# Designing a Minibinder for a SocA-like Panacea Domain

The surface that the binder covers is built around a tyrosine-rich stretch of helix, with neighbouring loops that offer aromatic rings, an arginine and exposed backbone. It belongs to the target, an antitoxin SocA-like Panacea domain-containing protein. The binder has 63 residues and three helices.

Target sequence: MYDALTVARYIIDRSFRKKDPVSNLRLQKLLYFVQLESYRENNNPMFSDDIVAWQFGPVVPDVYYEYNVYAGTPILLEYKDLSVIEDSDKRIIDRVIDTMKDIPIWKLVDLTHKSGGPWDQVVKTDGYRSSIPKKMIEKEAIISK

Starting binder sequence: MQTPEEFFEEAVEHARRTLDRMSPEQREVVLRGARRNREKYGANPEAIPFVMQGSIVLEAARR

Computed backbone of the complex, before any changes:
Amino acid sequence: MYDALTVARYIIDRSFRKKDPVSNLRLQKLLYFVQLESYRENNNPMFSDDIVAWQFGPVVPDVYYEYNVYAGTPILLEYKDLSVIEDSDKRIIDRVIDTMKDIPIWKLVDLTHKSGGPWDQVVKTDGYRSSIPKKMIEKEAIISK
Amino acid sequence: MQTPEEFFEEAVEHARRTLDRMSPEQREVVLRGARRNREKYGANPEAIPFVMQGSIVLEAARR
């Protein structure tokens, strides 16, 4: 299990090398779906950081603040320390990126706002900027297979 | 519960620390992008998602 910034660096580096760099908002949505897919494949989260319910969907704040200077522009960065991520985990991340690469960003936001889903429940119960319990994400991963 | 103004100030402080770590060349690239976003969407938080708003970055650079 990694910290979310390690996973984010892998997503950014791979996307840039593939000439399809991600913005911070897309990065946040990819992190959410990577976490879901990790629960599906491994019965465990990919990263330990909490996912928080912001206005435009689930966000990992430490990753958001690292890249907020890009203000919606693509993140054109490469990283060299990515060998710490196991190859089987990279395959999970790669599958999520590739599956979602053609989905428009506002559609990804809509997918995370699914009625009755983790974001929706937390927003309605606790309000914006509340943490989404890992158990809710785990349950959603099973339900939404 | 954090107000929109409190969120803005927190986001500005994080952006300021990131800008301080950047080379002058990297800093100019991101500032140009922020100016373009602000010109296109304005400084109104309600007009665009504040997560993507260039105003946060430009205010961070001003400080």

Structures and binding changes alike are computed, not measured, and reflect how a prediction model rates each variant's interface. Each trial modifies the working design, meaning the best binder so far, and is compared with it.

## Along the target's tyrosine-rich helix

In trial 1, leucine in place of His14, together with aspartate in place of Val51, seems to diminish predicted affinity. The binder's His14 rests against the target's Tyr65, while Val51 has no regular partner on the target. The model cannot place the variant reliably. Losing a ring-to-ring contact could be costly, as could putting a charge at a hydrophobic position in helix 3.

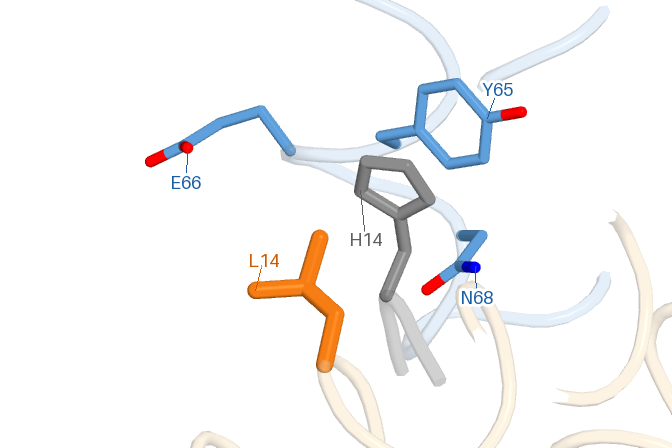
Leucine (new side chain, orange) in place of His14 (old side chain, gray), with the target's Tyr65, Glu66 and Asn68 in blue. Dashes in these pictures mark polar contacts in a single prediction; the text goes by what most predictions agree on, which may be fewer bonds.

Trial 2 puts asparagine in place of Arg21 and threonine in place of Ile56, and the prediction is a decline from the working design. Arg21 makes no consistent contact, and Ile56 only grazes the target's Tyr64 and Asn68. No dependable complex emerges, and such light contacts do little to explain why.

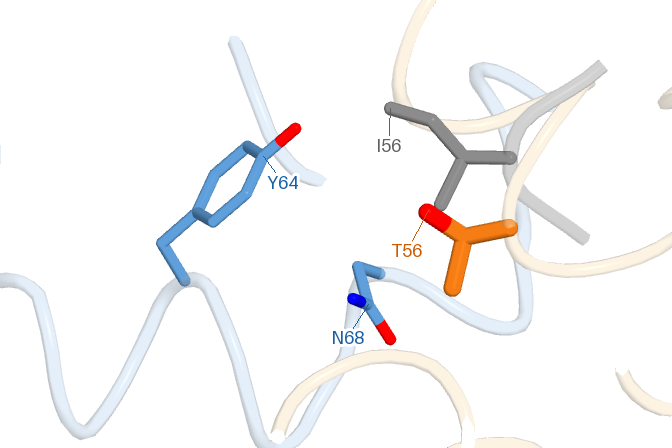
Threonine in place of Ile56, beside the target's Tyr64 and Asn68.

For trial 3, with isoleucine in place of Phe7, glutamate in place of Ala11, phenylalanine in place of His14 and arginine in place of Ala15, modelled affinity falls. In the working design, Phe7 nestles among the target's Trp54, Tyr64 and Arg129, and His14 meets its Tyr65. Ala11 makes a backbone hydrogen bond to the target's Asn68, and Ala15 brushes that residue and Val69. The variant's position is uncertain. Long, charged side chains may crowd this face of helix 1, but no single replacement can be blamed.

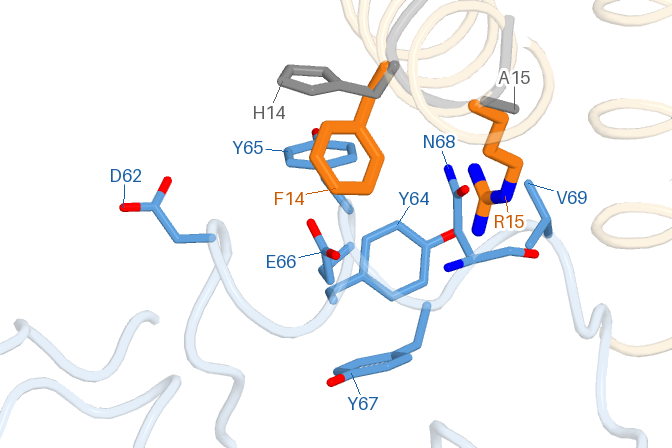
Arginine in place of Ala15 and phenylalanine in place of His14, overlaid on the earlier design's pose near the target's Tyr65, Asn68 and Val69.

Trial 4, with histidine in place of Arg21 and alanine in place of Gly54, is predicted to underperform the working design. The binder's Gly54, in helix 3, just reaches the target's Ala71, whereas Arg21 has no steady partner. Even an added methyl group may be too much there, though the variant gives no trustworthy complex to inspect. The starting sequence remains the working design.

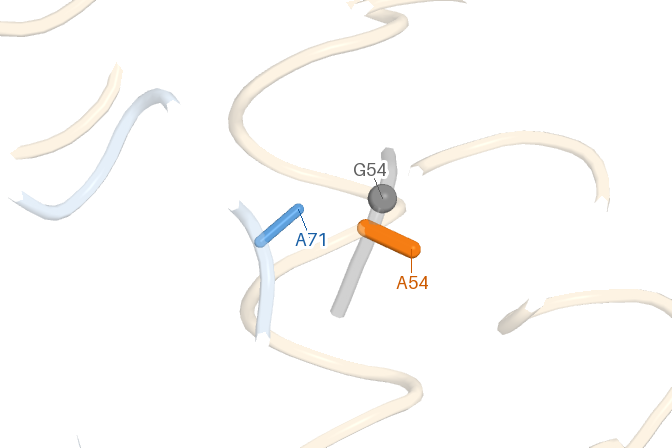
Alanine in place of Gly54, next to the target's Ala71.

## The target's Phe56 and the flanking loops

In trial 5, lysine in place of Glu46 and phenylalanine in place of Pro49 seem to enhance predicted affinity. Pro49 lies against the target's Phe56 and Trp106. The new Phe49 concentrates on Phe56, while Lys46 lightly reaches both rings from a loop position that had no steady contact. Elsewhere in helix 3, Phe50 now meets the target's Leu25, and Gln53 lies against its Tyr64 and hydrogen-bonds to it. The binder's Met22 loses touch with the target's Val69. Pairing aromatic rings plausibly seats helix 3 better, although the lysine may share the credit. Both replacements are carried forward.

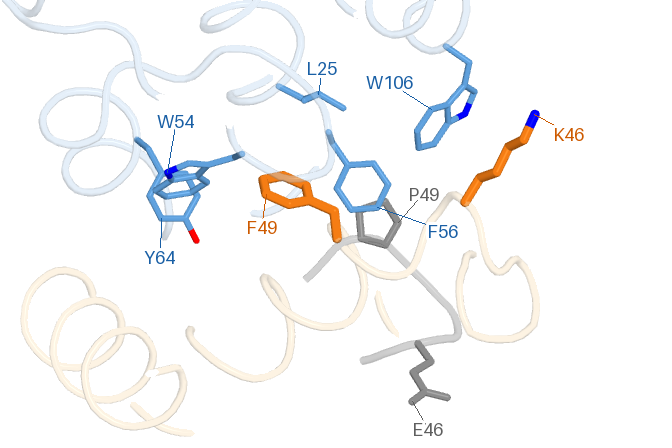
Phenylalanine in place of Pro49 and lysine in place of Glu46, with the target's Leu25, Phe56 and Trp106.

Trial 6 puts isoleucine in place of Ala15 and histidine in place of Lys46, and the prediction is a steep decline. Ala15 skims the target's Asn68 and Val69, as Lys46 does its Phe56 and Trp106. The model finds no convincing arrangement. A bulky, branched residue at position 15 may hold helix 1 away from the target, but the histidine could also contribute.

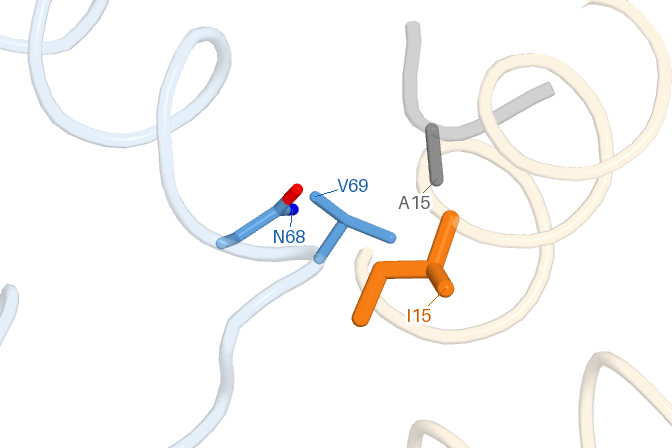
Isoleucine in place of Ala15, facing the target's Asn68 and Val69.

For trial 7, with lysine in place of Gln2 and alanine in place of Gly33, expected affinity falls. Gln2 hydrogen-bonds to the target's Arg129, a link that lysine loses, perhaps because like charges repel. In helix 2, Gly33 grazes the target's Thr73, and alanine also reaches its Ala71 and Gly72. The binder shifts: His14 gains contact with the target's Glu66, including a hydrogen bond to its backbone, and Ala47 meets the target's Phe56. Phe7, however, leaves the target's Trp54, Tyr64 and Arg129, a loss that may outweigh those gains.

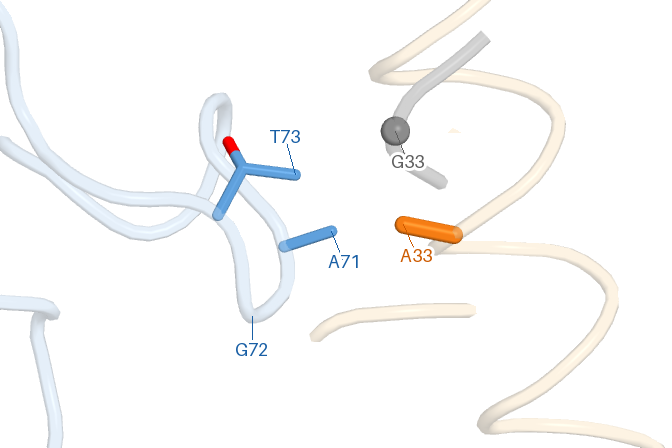
Alanine in place of Gly33, beside the target's Ala71, Gly72 and Thr73.

Trial 8, with arginine in place of Ala11 and alanine in place of Phe49, is predicted to underperform the working design by a wide margin. Ala11 sits against the target's Tyr65 and makes its backbone hydrogen bond to Asn68, while Phe49 covers the target's Phe56. The variant cannot be placed with confidence. It probably adds bulk where space is short and removes bulk where it is useful.

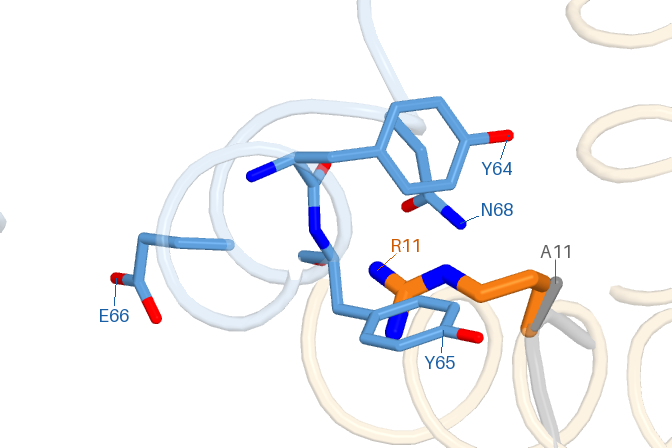
Arginine in place of Ala11, overlaid on the earlier design's pose beside the target's Tyr64, Tyr65, Glu66 and Asn68.

## The target's charged residues, Glu66 and Arg129

In trial 9, glutamate in place of Gln2 and asparagine in place of Thr18 seem to diminish predicted affinity. Glu2 turns the hydrogen bond with the target's Arg129 into a salt bridge. Asn18 keeps threonine's contact with the target's Val69 and adds hydrogen bonds to the backbone of its Tyr65 and Glu66. The binder's Met22 also returns to Val69. These apparent gains do not explain the outcome. In general, polar groups must shed water to pair up, so a new bond need not bring a net benefit.

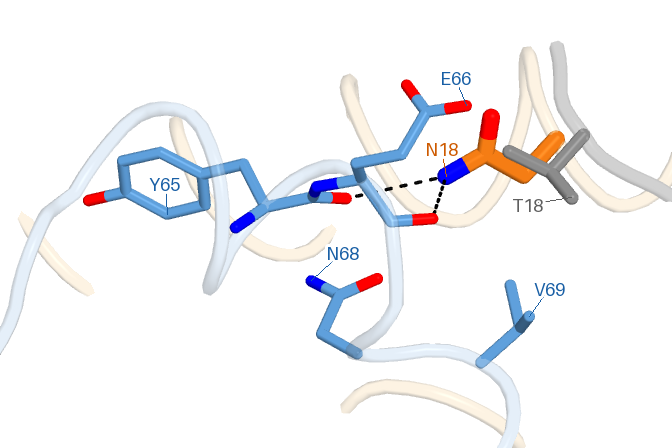
Asparagine in place of Thr18, with the target's Tyr65, Glu66, Asn68 and Val69.

Trial 10 puts leucine in place of Gln2, asparagine in place of Glu10, leucine in place of Arg21 and arginine in place of Ala47, and the prediction is a large decline. In the working design, Gln2 bonds to the target's Arg129, Glu10 leans on its Tyr65, and Arg21 now forms a salt bridge with its Glu66. Ala47 has no regular contact. Leucine side chains can make neither polar link, which may help explain why no reliable complex appears.

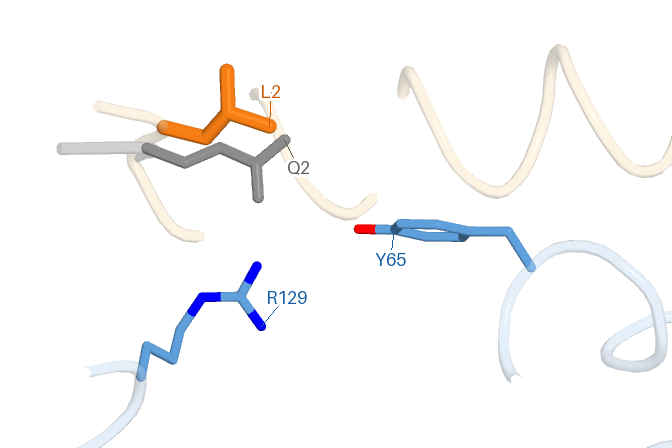
Leucine in place of Gln2, overlaid on the earlier design's pose with the target's Tyr65 and Arg129.

For trial 11, with lysine in place of Thr18, computed affinity rises. Lysine preserves the contact with the target's Val69, lies along its Glu66 and forms a salt bridge with that glutamate. The binder's Ala15 and Met22 also settle against Val69, and Asn37 gains a hydrogen bond to the backbone of the target's Gly72. Here a single replacement earns the credit, probably because lysine offers both a hydrocarbon stem for the valine and a positive tip for the glutamate. Lys18 joins the working design.

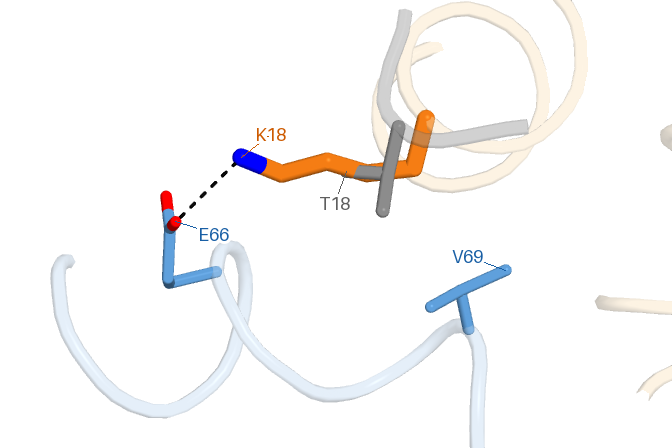
Lysine in place of Thr18, with the target's Glu66 and Val69.

## The rim near the target's Trp106 and Gly72

Trial 12, with glutamate in place of Gln26, glycine in place of Ala47 and glutamine in place of Met52, is predicted to outperform the working design. Of the old residues, only Ala47 even brushes the target, at Trp106, and none of the new ones makes steady contact. Elsewhere, Asn37 closes against the target's Gly72 and Lys46 against its Trp106, while Phe50 leaves its Leu25. The benefit is presumably indirect, and all three replacements are kept.

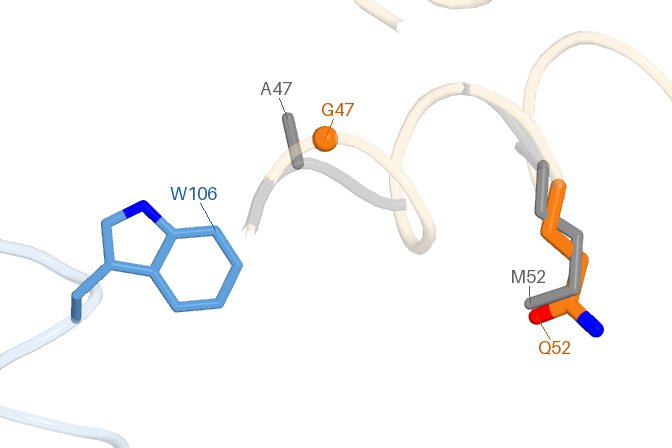
Glycine in place of Ala47 and glutamine in place of Met52, with the target's Trp106.

In trial 13, alanine in place of Arg32, glutamate in place of Asn37, serine in place of Ala43 and alanine in place of Ile48 seem to enhance predicted affinity. Like asparagine, Glu37 rests on the target's Gly72 and hydrogen-bonds to its backbone. The other positions have no regular target contact before or after, so the contacts leave this gain unexplained. All four replacements are carried forward.

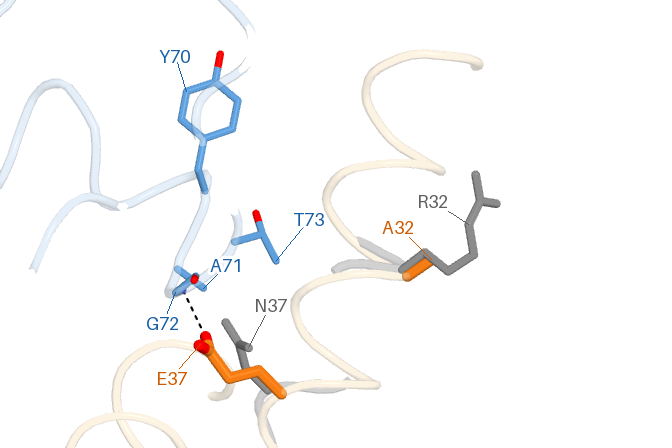
Glutamate in place of Asn37 and alanine in place of Arg32, with the target's Tyr70, Ala71, Gly72 and Thr73.

## Around the target's Tyr64 and Tyr65, and the loop beyond

Trial 14 puts methionine in place of Glu10, tryptophan in place of Ala11, asparagine in place of Lys18 and histidine in place of Ile56, and the prediction is a sharp decline. Glu10 now hydrogen-bonds to the target's Tyr65, Ala11 bonds through backbone to its Asn68, Lys18 pairs with its Glu66, and Ile56 grazes its Tyr64 and Asn68. The variant has no well-defined placement. Lost polar links and a large ring at the close-fitting position 11 are both plausible causes.

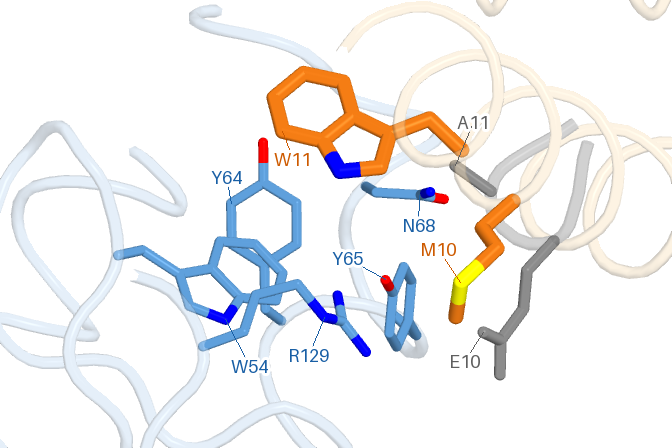
Tryptophan in place of Ala11 and methionine in place of Glu10, near the target's Tyr64, Tyr65 and Asn68.

For trial 15, with tryptophan in place of Phe7, alanine in place of Val30, glutamine in place of Glu37 and leucine in place of Phe49, modelled affinity falls a long way. Trp7 still meets the target's Trp54, Tyr64 and Arg129, but trades packing against Tyr65 for a hydrogen bond. Gln37 retains the links to the target's Gly72, and Leu49 those to its Leu25 and Phe56. However, where Val30 covers the target's Val69 and Tyr70, alanine scarcely reaches Val69. The binder's Ala15 also loses Val69, and Gln53 loses Tyr64. Looser packing along the target's helix is a likely cause.

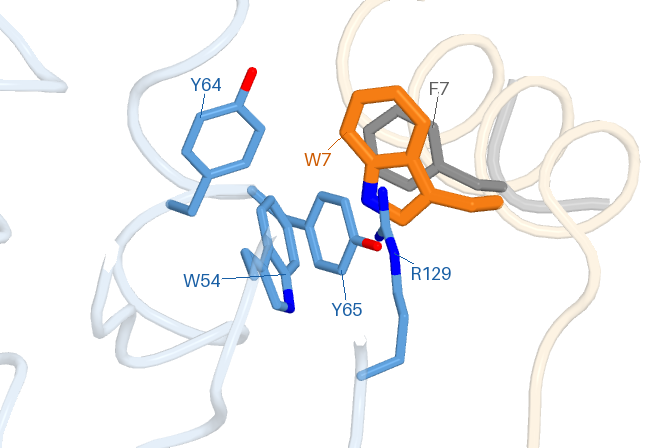
Tryptophan in place of Phe7, among the target's Trp54, Tyr64, Tyr65 and Arg129.

Trial 16, with arginine in place of Ala32, histidine in place of Glu37, proline in place of Lys46 and leucine in place of Val51, is predicted to trail far behind the working design. Beforehand, Glu37 bonds to the target's Gly72, Lys46 lightly meets its Trp106, and the other two lack steady contacts. The model cannot settle on a complex. Histidine may fit poorly against the target's loop, or proline may distort the binder's own.

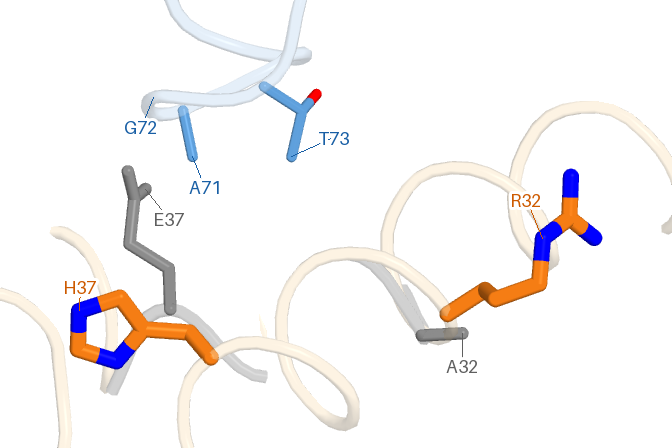
Histidine in place of Glu37 and arginine in place of Ala32, overlaid on the earlier design's pose with the target's Ala71, Gly72 and Thr73.

In trial 17, leucine in place of Ala11 seems to diminish predicted affinity. Leucine keeps the backbone hydrogen bond to the target's Asn68 and adds contact with its Tyr64 and Tyr65. Yet Phe7 loses those same tyrosines, and Ala15 loses the target's Val69. The larger side chain appears to gain its contacts at its neighbours' expense, a reading consistent with the arginine and tryptophan variants. Ala11 stays.

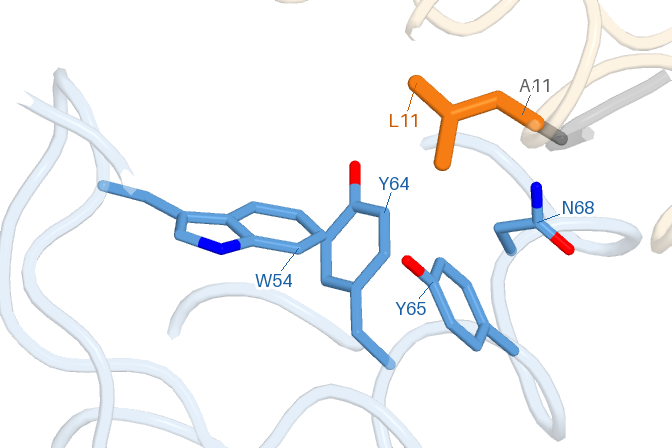
Leucine in place of Ala11, with the target's Trp54, Tyr64, Tyr65 and Asn68.

## The interface as a whole

The best design overall comes from trial 13 and includes the replacements from trials 5, 11 and 12. It is predicted to bind far better than the starting design, with a confidently modelled interface.

Final binder sequence: MQTPEEFFEEAVEHARRKLDRMSPEEREVVLAGARREREKYGSNPKGAFFVQQGSIVLEAARR

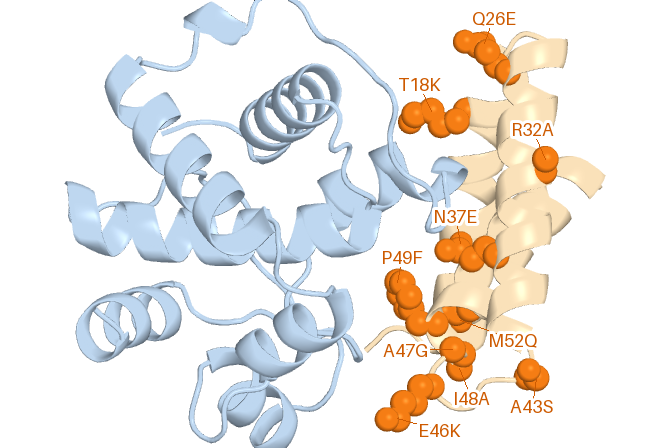
The whole final complex, with the target pale blue, the binder pale orange and side chains that differ from the start as orange spheres.

In helix 1, the predictions favor phenylalanine at position 7 among the target's Trp54, Tyr64, Tyr65 and Arg129, small residues at 11 and 15, and Glu10 and His14 against the target's Tyr65. The clearest single gain is lysine at 18, spanning the target's Val69 and Glu66. The binder's Leu19, Met22, Val30 and Val57 complete a hydrophobic cover over that valine.

In helix 3, the favored design has aromatic rings at 49 and 50 for the target's Leu25, Phe56 and Trp106, and glutamine at 53 for its Tyr64. At the edges, hydrogen-bonding residues at binder positions 2 and 37 meet the target's Arg129 and the backbone of its Gly72.

The predictions argue against bulk at binder position 11. Less certainly, because those replacements come in groups, they discourage enlarging 15 or 54, shrinking 30 or 49, and replacing Gln2. Overall, they favor side chains that add to the interface while leaving the packing along the target's helix in place.